Substitutions in a minibinder against a peptidase A2 domain

The binder covered a surface of beta strands and adjoining loops, where exposed backbone and hydrophobic side chains lay among charged residues. The target was a peptidase A2 domain-containing protein from Candidatus Roizmanbacteria, possibly just one domain of it. All structures and binding changes here were computed predictions, not measurements.

Target: MLVIKFDYYSDITLRKDNSRVLSVIDRPKIPIKIRLSGKQSNTPILCLIDSGADMNLFPAHMGESIGIDITKYPQSGTRGIGNAPPIVTYKVPNIDLLIGYKAAPDYLIKADVFFTPNQQIPLLGREGFFKFFKMVSFINNEHIELHF

Starting binder: SRDADDRLILEVEVRRDGDRAVVTVRIYDADGNLTVDEVTVPLSRVNPGAPYDLGDLPVTSSSSPDGSTVRFRFTVAPEEVTIPLSSFPLSLDN

Structure prediction before any mutation:
Amino acid sequence: MLVIKFDYYSDITLRKDNSRVLSVIDRPKIPIKIRLSGKQSNTPILCLIDSGADMNLFPAHMGESIGIDITKYPQSGTRGIGNAPPIVTYKVPNIDLLIGYKAAPDYLIKADVFFTPNQQIPLLGREGFFKFFKMVSFINNEHIELHF
Amino acid sequence: SRDADDRLILEVEVRRDGDRAVVTVRIYDADGNLTVDEVTVPLSRVNPGAPYDLGDLPVTSSSSPDGSTVRFRFTVAPEEVTIPLSSFPLSLDN
Repeated sequence: MLVIKFDYYSDITLRKDNSRVLSVIDRPKIPIKIRLSGKQSNTPILCLIDSGADMNLFPAHMGESIGIDITKYPQSGTRGIGNAPPIVTYKVPNIDLLIGYKAAPDYLIKADVFFTPNQQIPLLGREGFFKFFKMVSFINNEHIELHF
Repeated sequence: SRDADDRLILEVEVRRDGDRAVVTVRIYDADGNLTVDEVTVPLSRVNPGAPYDLGDLPVTSSSSPDGSTVRFRFTVAPEEVTIPLSSFPLSLDN
């Protein structure tokens, strides 16, 4: 049985209220490279593992960085959270997600990724990521385990 | 007329202290006011070993000779402020 472990990342931010006080938010982000048709991202993308997301959702520039013209792919609109404008997405099937090449042996899944022109934290969702594992564990706000 | 530019200048120092990172940020606003704040986090949680894509941020950086300290400076809009620590990993060698 293979288990891949990743520590949470600490995002250090200035607070939104312009108080200019630092805050630390520990998030379950993991390093992913994306690959399609022999083109692969040069640097890892820190992706949030998000059980609230149905699908993988990435900003368009990350697809464009590996030569994907997202406008050639089926478009879909999706409603933003709260009063945000609708998000236009483009579904690109069969993208290789290269997982954990730094902290664990490289592992590959082939998944659909939706790209959006909007600013977006890269998300790994249930149908595009979680379902490839027997279990995805979020442990004590400290680390993630992917169980095959 | 032209919108006011409320950009902030951030000078960040990240110092390794055992298994922790001490992050000190000096924040200069458009009026020249300075705010200083500091947080300490586990080193493993801010040192991913690979750079994060900063886009087109103009960043100047330097490291201490033993790699225990990294300093960098960048400019942000007030509402887009995550400190890009993942792009400036500390050396983990002792």

In the 94-residue binder, strand 6 paired with the backbone of target Ile12 and Leu14. Strands 1 to 3 covered those residues and target Leu22 and Val24, while the loop after strand 3 reached target Tyr9 and Pro44. Each round started from the best design so far.

1. The first round combined L10Y+V41L+Y52M. Binder Leu10 in strand 1 had rested on target Leu14, Val41 in strand 3 on target Ser10, Ile12 and Val24, and loop residue Tyr52 had grazed target Leu46. Predicted affinity fell sharply. No reliable complex emerged, perhaps because the larger strand residues crowded the hydrophobic patch.

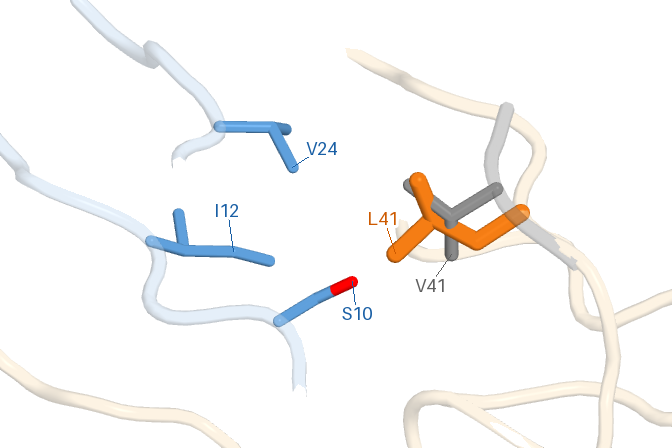
V41L beside target Ser10, Ile12 and Val24, with the old side chain gray, the new one orange and target residues blue. Throughout, dashed lines are the polar contacts of just the one model drawn; some don't hold up in repeat predictions, and the text doesn't count them.

2. In D37S+V46I+V81I, binder Asp37 in strand 3 had hydrogen-bonded to the backbone of target Leu22, loop residue Val46 had touched target Ser10, and Val81 in strand 6 had paired with and leaned on target Leu14. The set was computed to be unfavorable. Both hydrogen bonds survived, but neither isoleucine packed as its valine had, suggesting that the extra bulk fitted poorly.

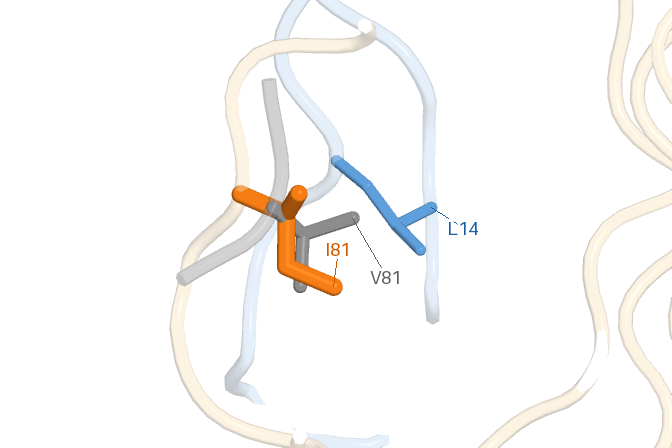
V81I near target Leu14, with the old binder laid onto the new pose.

3. Next came V39I+R45A+P48L+A50P. Binder Val39 in strand 3 had covered target Ile12, Leu22 and Val24. In the loop, Arg45 had bonded to target Ser10, Asp26 and Glu142, while Pro48 and Ala50 had met target Tyr9 and Pro44. The set was predicted to be tolerated, with about the same affinity, and was not kept. Binder Ala45 retained only the backbone bond to target Ser10, but the pose shifted, and new bonds from binder Leu85 and Ser86 to target Asp11 may have compensated.

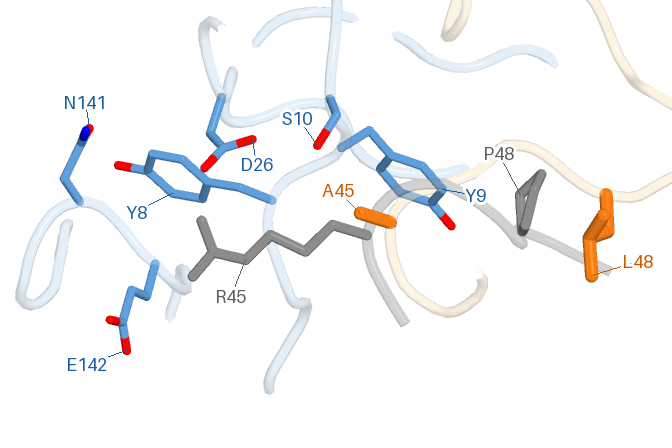
R45A+P48L with target Tyr9, Ser10, Asp26 and Glu142.

4. V23Y+D37F+R45V replaced binder Val23, which lay on target Ile12 from strand 2, along with Asp37 at target Leu22 and Arg45, the salt-bridge partner of target Asp26. This was predicted to be severely damaging. The binder could not be placed with confidence. Since losing the arginine had been tolerated in round 3, the aromatics were the likelier cause.

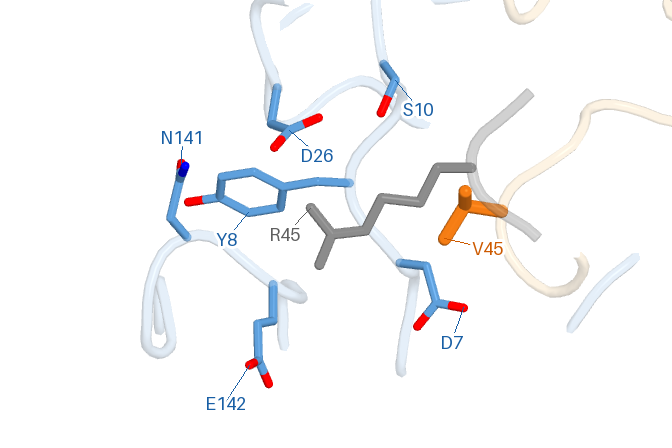
R45V laid onto the earlier pose, near target Ser10, Asp26 and Glu142.

5. With L10F+I27L+R45F+T82S, the binder changed at Leu10 (on target Leu14), Ile27 in strand 2 (on target Leu14 and Arg20), Arg45 (at target Asp26) and Thr82 in strand 6 (on target Thr13). Predicted affinity dropped steeply. The binding geometry was uncertain, so a disturbed fit around target Leu14 was only one possible reason.

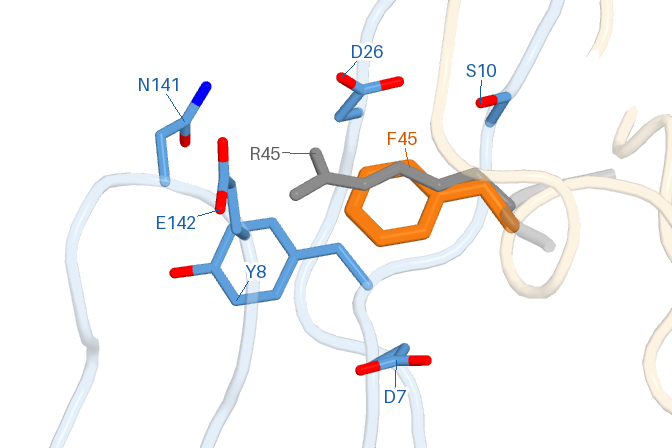
R45F with target Ser10, Asp26 and Glu142.

6. I27T+Y52F+V81I altered binder Ile27 and Val81, both against target Leu14, and Tyr52, which skimmed target Leu46. Predicted affinity fell. Binder Thr27 hardly reached target Leu14, Ile81 kept only its backbone bond, and in the shifted pose Asp37 lost its bond to target Leu22. A smaller, polar threonine probably made a poorer cover for a leucine.

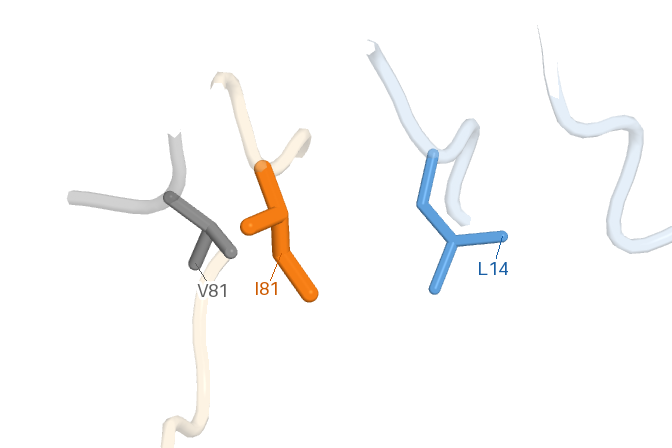
V81I beside target Leu14.

7. I27T+Y52F+S61A+T69I repeated the substitutions near target Leu14 and Leu46, adding changes at binder Ser61 and Thr69, off the interface in strands 4 and 5. The result was computed to be unfavorable. Binder Thr27 again made only a faint contact, and the same contacts vanished elsewhere. That pointed to the shared pair, without separating I27T from Y52F.

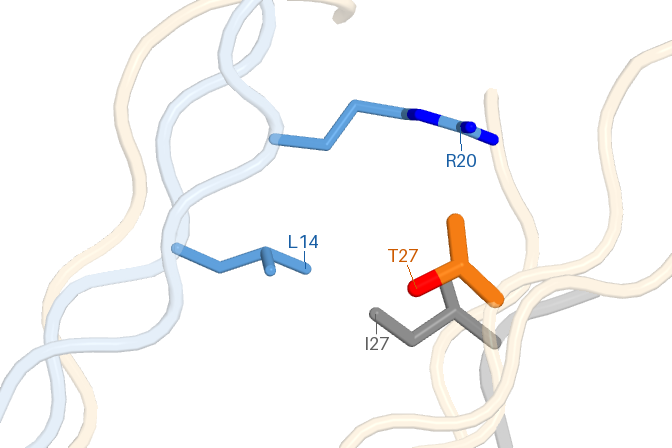
I27T with target Leu14 and Arg20.

8. Before L8A+D37R+L85K, binder Leu8 in strand 1 had brushed target Leu14 and Arg20, Asp37 had held target Leu22, and loop residue Leu85 had sat on target Ile12. The combination was predicted to be highly damaging. No dependable pose remained. Plausibly, arginine was repelled by target Arg20 and lysine was ill suited to a hydrophobic contact.

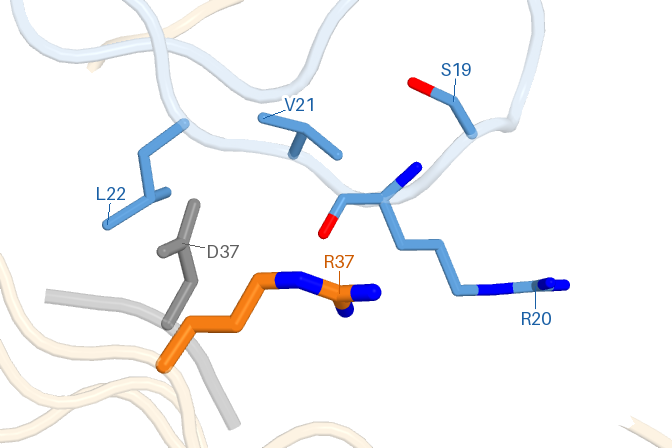
D37R laid onto the earlier pose, beside target Ser19, Arg20, Val21 and Leu22.

9. V23Y+V39Y+P78S exchanged binder Val23 and Val39, which shared target Ile12, and Pro78, a loop residue without a lasting contact. Predicted affinity fell a long way. The complex was too uncertain to read, though two tyrosines probably overfilled the space left by the valines.

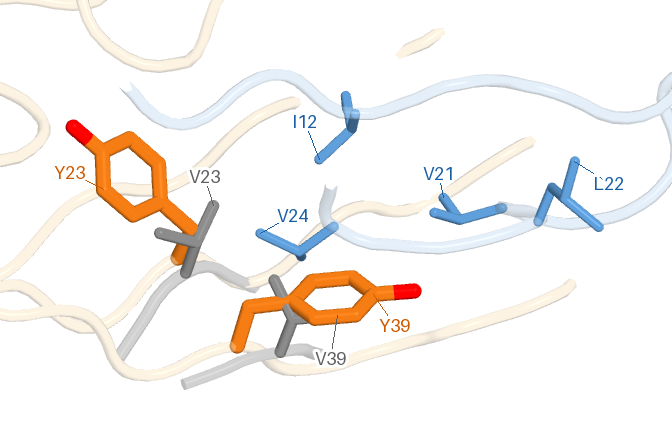
V23Y+V39Y with target Ile12, Val21, Leu22 and Val24.

10. L8F+L10Q+I27M+S44D involved binder Leu8, Leu10 and Ile27 around target Leu14, plus loop residue Ser44, just within reach of target Asp7. It was computed to be strongly unfavorable. No convincing arrangement was found. Glutamine may have spoiled the hydrophobic cover, and aspartate may have repelled target Asp7.

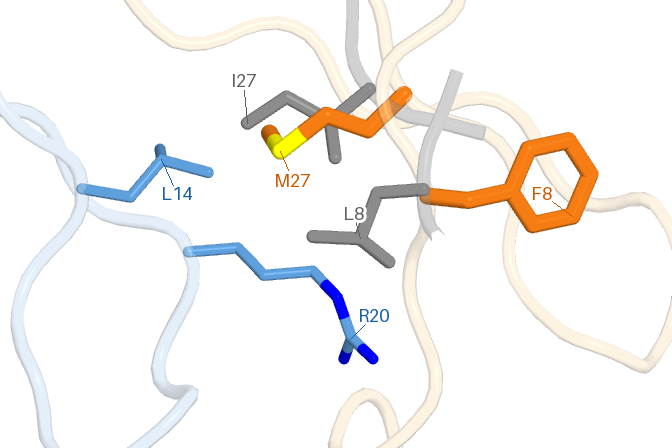
L8F+I27M laid onto the earlier pose, near target Leu14 and Arg20.

11. A4D+S62T+T75D+S87A changed binder residues in loops and in strands 4 and 5, none of which touched the target consistently. Predicted affinity declined. The replacements also stayed clear of the target, and binder Val41 lost its contact with target Ser10. The contacts did little to explain this result.

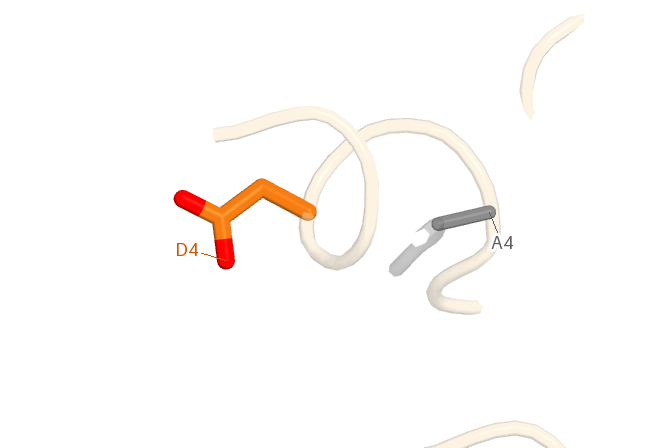
A4D with the old binder laid onto the new pose and no target residue close enough to draw.

12. S44K+N47G+P58L lay entirely in binder loops, where Ser44 had grazed target Asp7 and neither Asn47 nor Pro58 had a steady partner. Predicted affinity rose, and all three were carried forward. Binder Lys44 formed a salt bridge with target Asp7, and in a shifted pose Arg45 bonded to the backbone of target Tyr8. Charge pairing and a more flexible glycine loop may both have helped, but no substitution was tested alone.

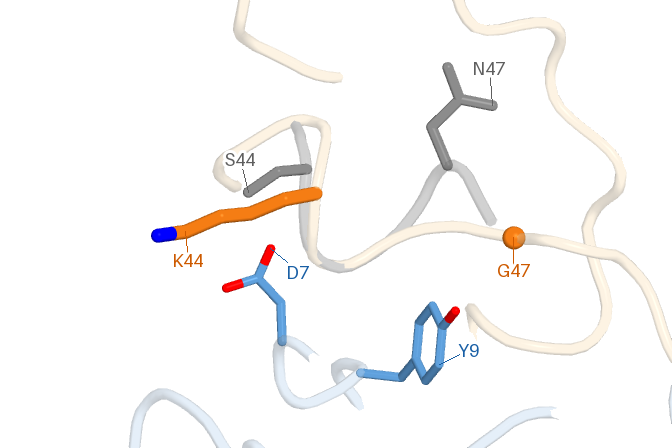
S44K+N47G with target Asp7 and Tyr9.

13. K44H+R45N+D53S+I83S replaced binder Lys44 and Arg45, salt-bridged to target Asp7 and Asp26, loop residue Asp53 near target Leu46, and Ile83 in strand 6, paired with target Ile12. The set was predicted to be very damaging. Both salt bridges disappeared, the binder moved, and its positions 81 and 83 lost their backbone pairing. Losing charge and strand contacts together probably explained the size of the drop.

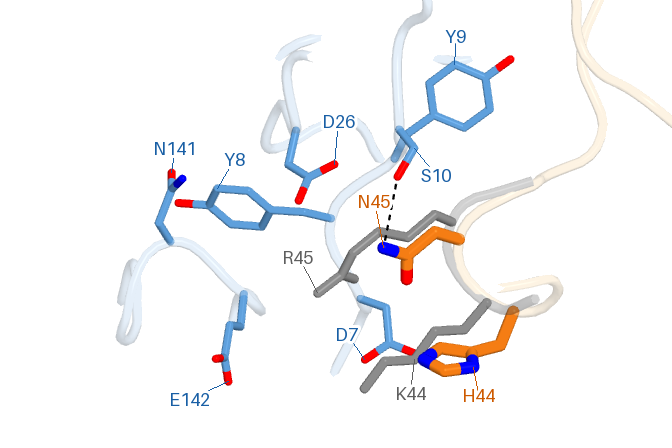
K44H+R45N with target Asp7, Tyr8, Ser10 and Asp26.

14. In R45E+T82S+I83Q, binder Arg45 had engaged target Tyr8 through Ser10, Asp26 and Glu142, Thr82 had met target Asp11 and Thr13, and Ile83 had paired with target Ile12. Predicted affinity fell heavily. Binder Glu45 only brushed target Tyr9, and Gln83 paired with target Leu14 instead. Repulsion from the acidic patch may have encouraged this slip along the strand.

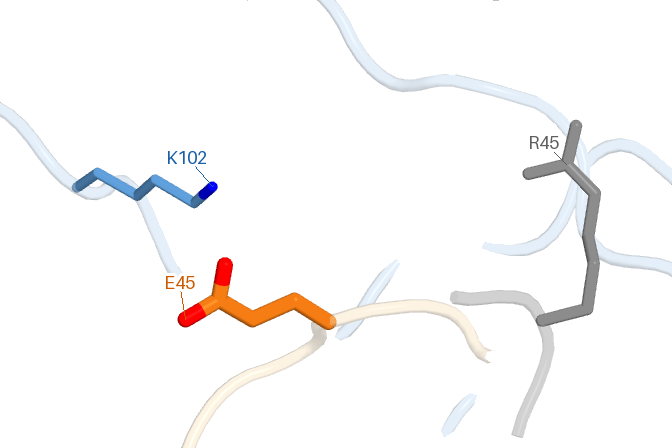
R45E with target Lys102, the old binder laid onto the new pose.

15. V23Q+I27Y+T82L changed binder Val23 on target Ile12, Ile27, by then on target Ser19, and Thr82, hydrogen-bonded to target Thr13. This was computed to be very unfavorable. The binder had no trustworthy placement. Leucine could not supply threonine's hydroxyl, and the larger, more polar residues may have disrupted strand 2.

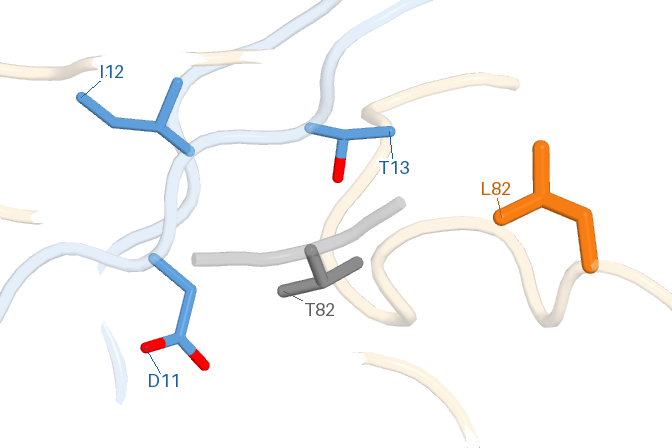
T82L laid onto the earlier pose, beside target Asp11, Ile12 and Thr13.

16. K44S+E79D+V81I concerned binder Lys44 at target Asp7, loop residue Glu79, lightly touching target Leu14 and Lys16, and Val81, paired with target Leu14. A large fall in predicted affinity followed. Binder Asp79 and Ile81 reached target Lys16, but the salt bridge to target Asp7 and the pairing at position 81 were gone, and binder Arg45 lost contacts. These losses apparently outweighed the gains.

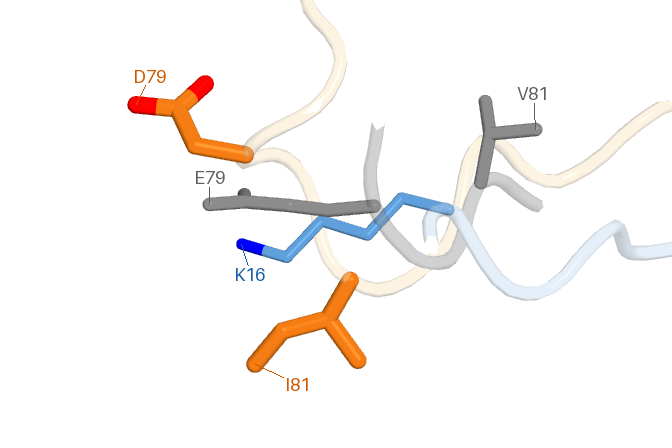
E79D+V81I near target Lys16, with the old binder laid onto the new pose.

17. Before D37E+A50F+Y52S+E80D, binder Asp37 had contacted target Arg20 and Val21. In the loops, Ala50 had touched target Leu46, Tyr52 had grazed target His61, and Glu80 had rested on target Thr13. The set was predicted to be advantageous and was kept. Binder Phe50 settled among target Tyr9, Pro31, Pro44, Leu46 and Tyr101, Glu37 lay on target Leu22, and Asp80 bonded to the backbone of target Lys16. Filling a hydrophobic pocket with a ring was a plausible contribution, although its effect was not isolated.

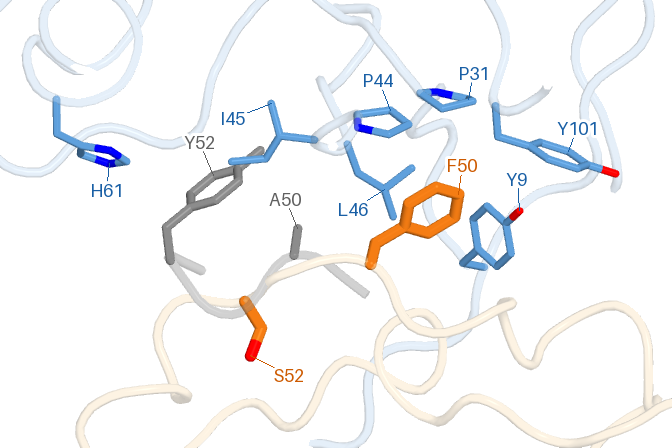
A50F+Y52S with target Tyr9, Pro31, Pro44, Leu46, His61 and Tyr101.

18. P78Q+I83W+P84R replaced binder Ile83, which paired with target Ile12 and leaned on target Leu14, along with Pro78, faintly touching target Lys16 and Arg20, and Pro84, skimming target Ser10 and Asp11. Predicted affinity fell. None of the new residues held a contact, and in the shifted pose binder Leu10 and Val25 left target Leu14. Tryptophan was perhaps too large, or the prolines had helped shape this segment.

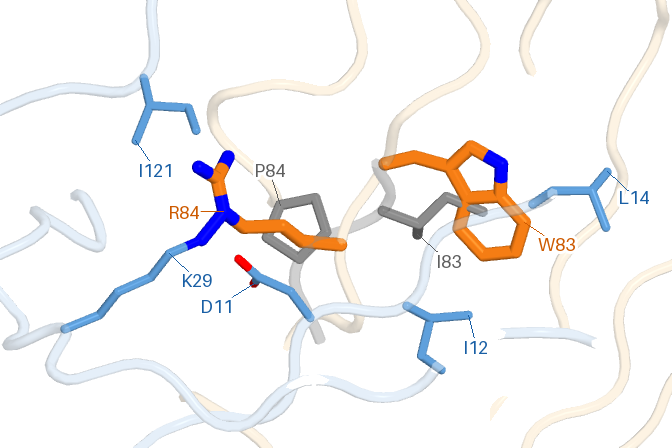
I83W+P84R near target Asp11, Ile12 and Leu14, with the old binder laid onto the new pose.

The best design overall came from round 17 and carried D37E+S44K+N47G+A50F+Y52S+P58L+E80D. Its predicted affinity was far above that of the start, and its interface was modelled with confidence.

Final binder: SRDADDRLILEVEVRRDGDRAVVTVRIYDADGNLTVEEVTVPLKRVGPGFPSDLGDLLVTSSSSPDGSTVRFRFTVAPEDVTIPLSSFPLSLDN

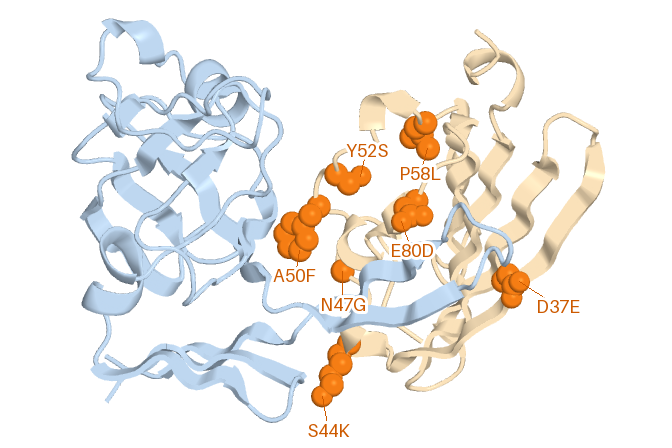
The final complex, with the target pale blue, the binder pale orange and side chains that differ from the start as orange spheres.

The predictions favored a binder whose backbone at Val81, Ile83 and Leu85 paired with target Leu14, Ile12 and Ser10. Beside that strand, modest aliphatic side chains at binder positions 10, 25, 27 and 39 covered target Leu14, Leu22 and Val24. In the binder's loop, they favored lysine at 44 beside target Asp7 and phenylalanine at 50 in the pocket by target Pro31 and Tyr101. Arginine at 45 suited target Asp26, although alanine was tolerated in one combination.

Because substitutions always came in groups, the cautions were tentative. The predictions disfavored sets with aromatic or polar residues at binder positions 10, 23 and 27, tyrosine at 39, acids at 44 or 45, or lysine at 85. They also disfavored every set containing isoleucine at 81 or a polar or bulky replacement for Ile83.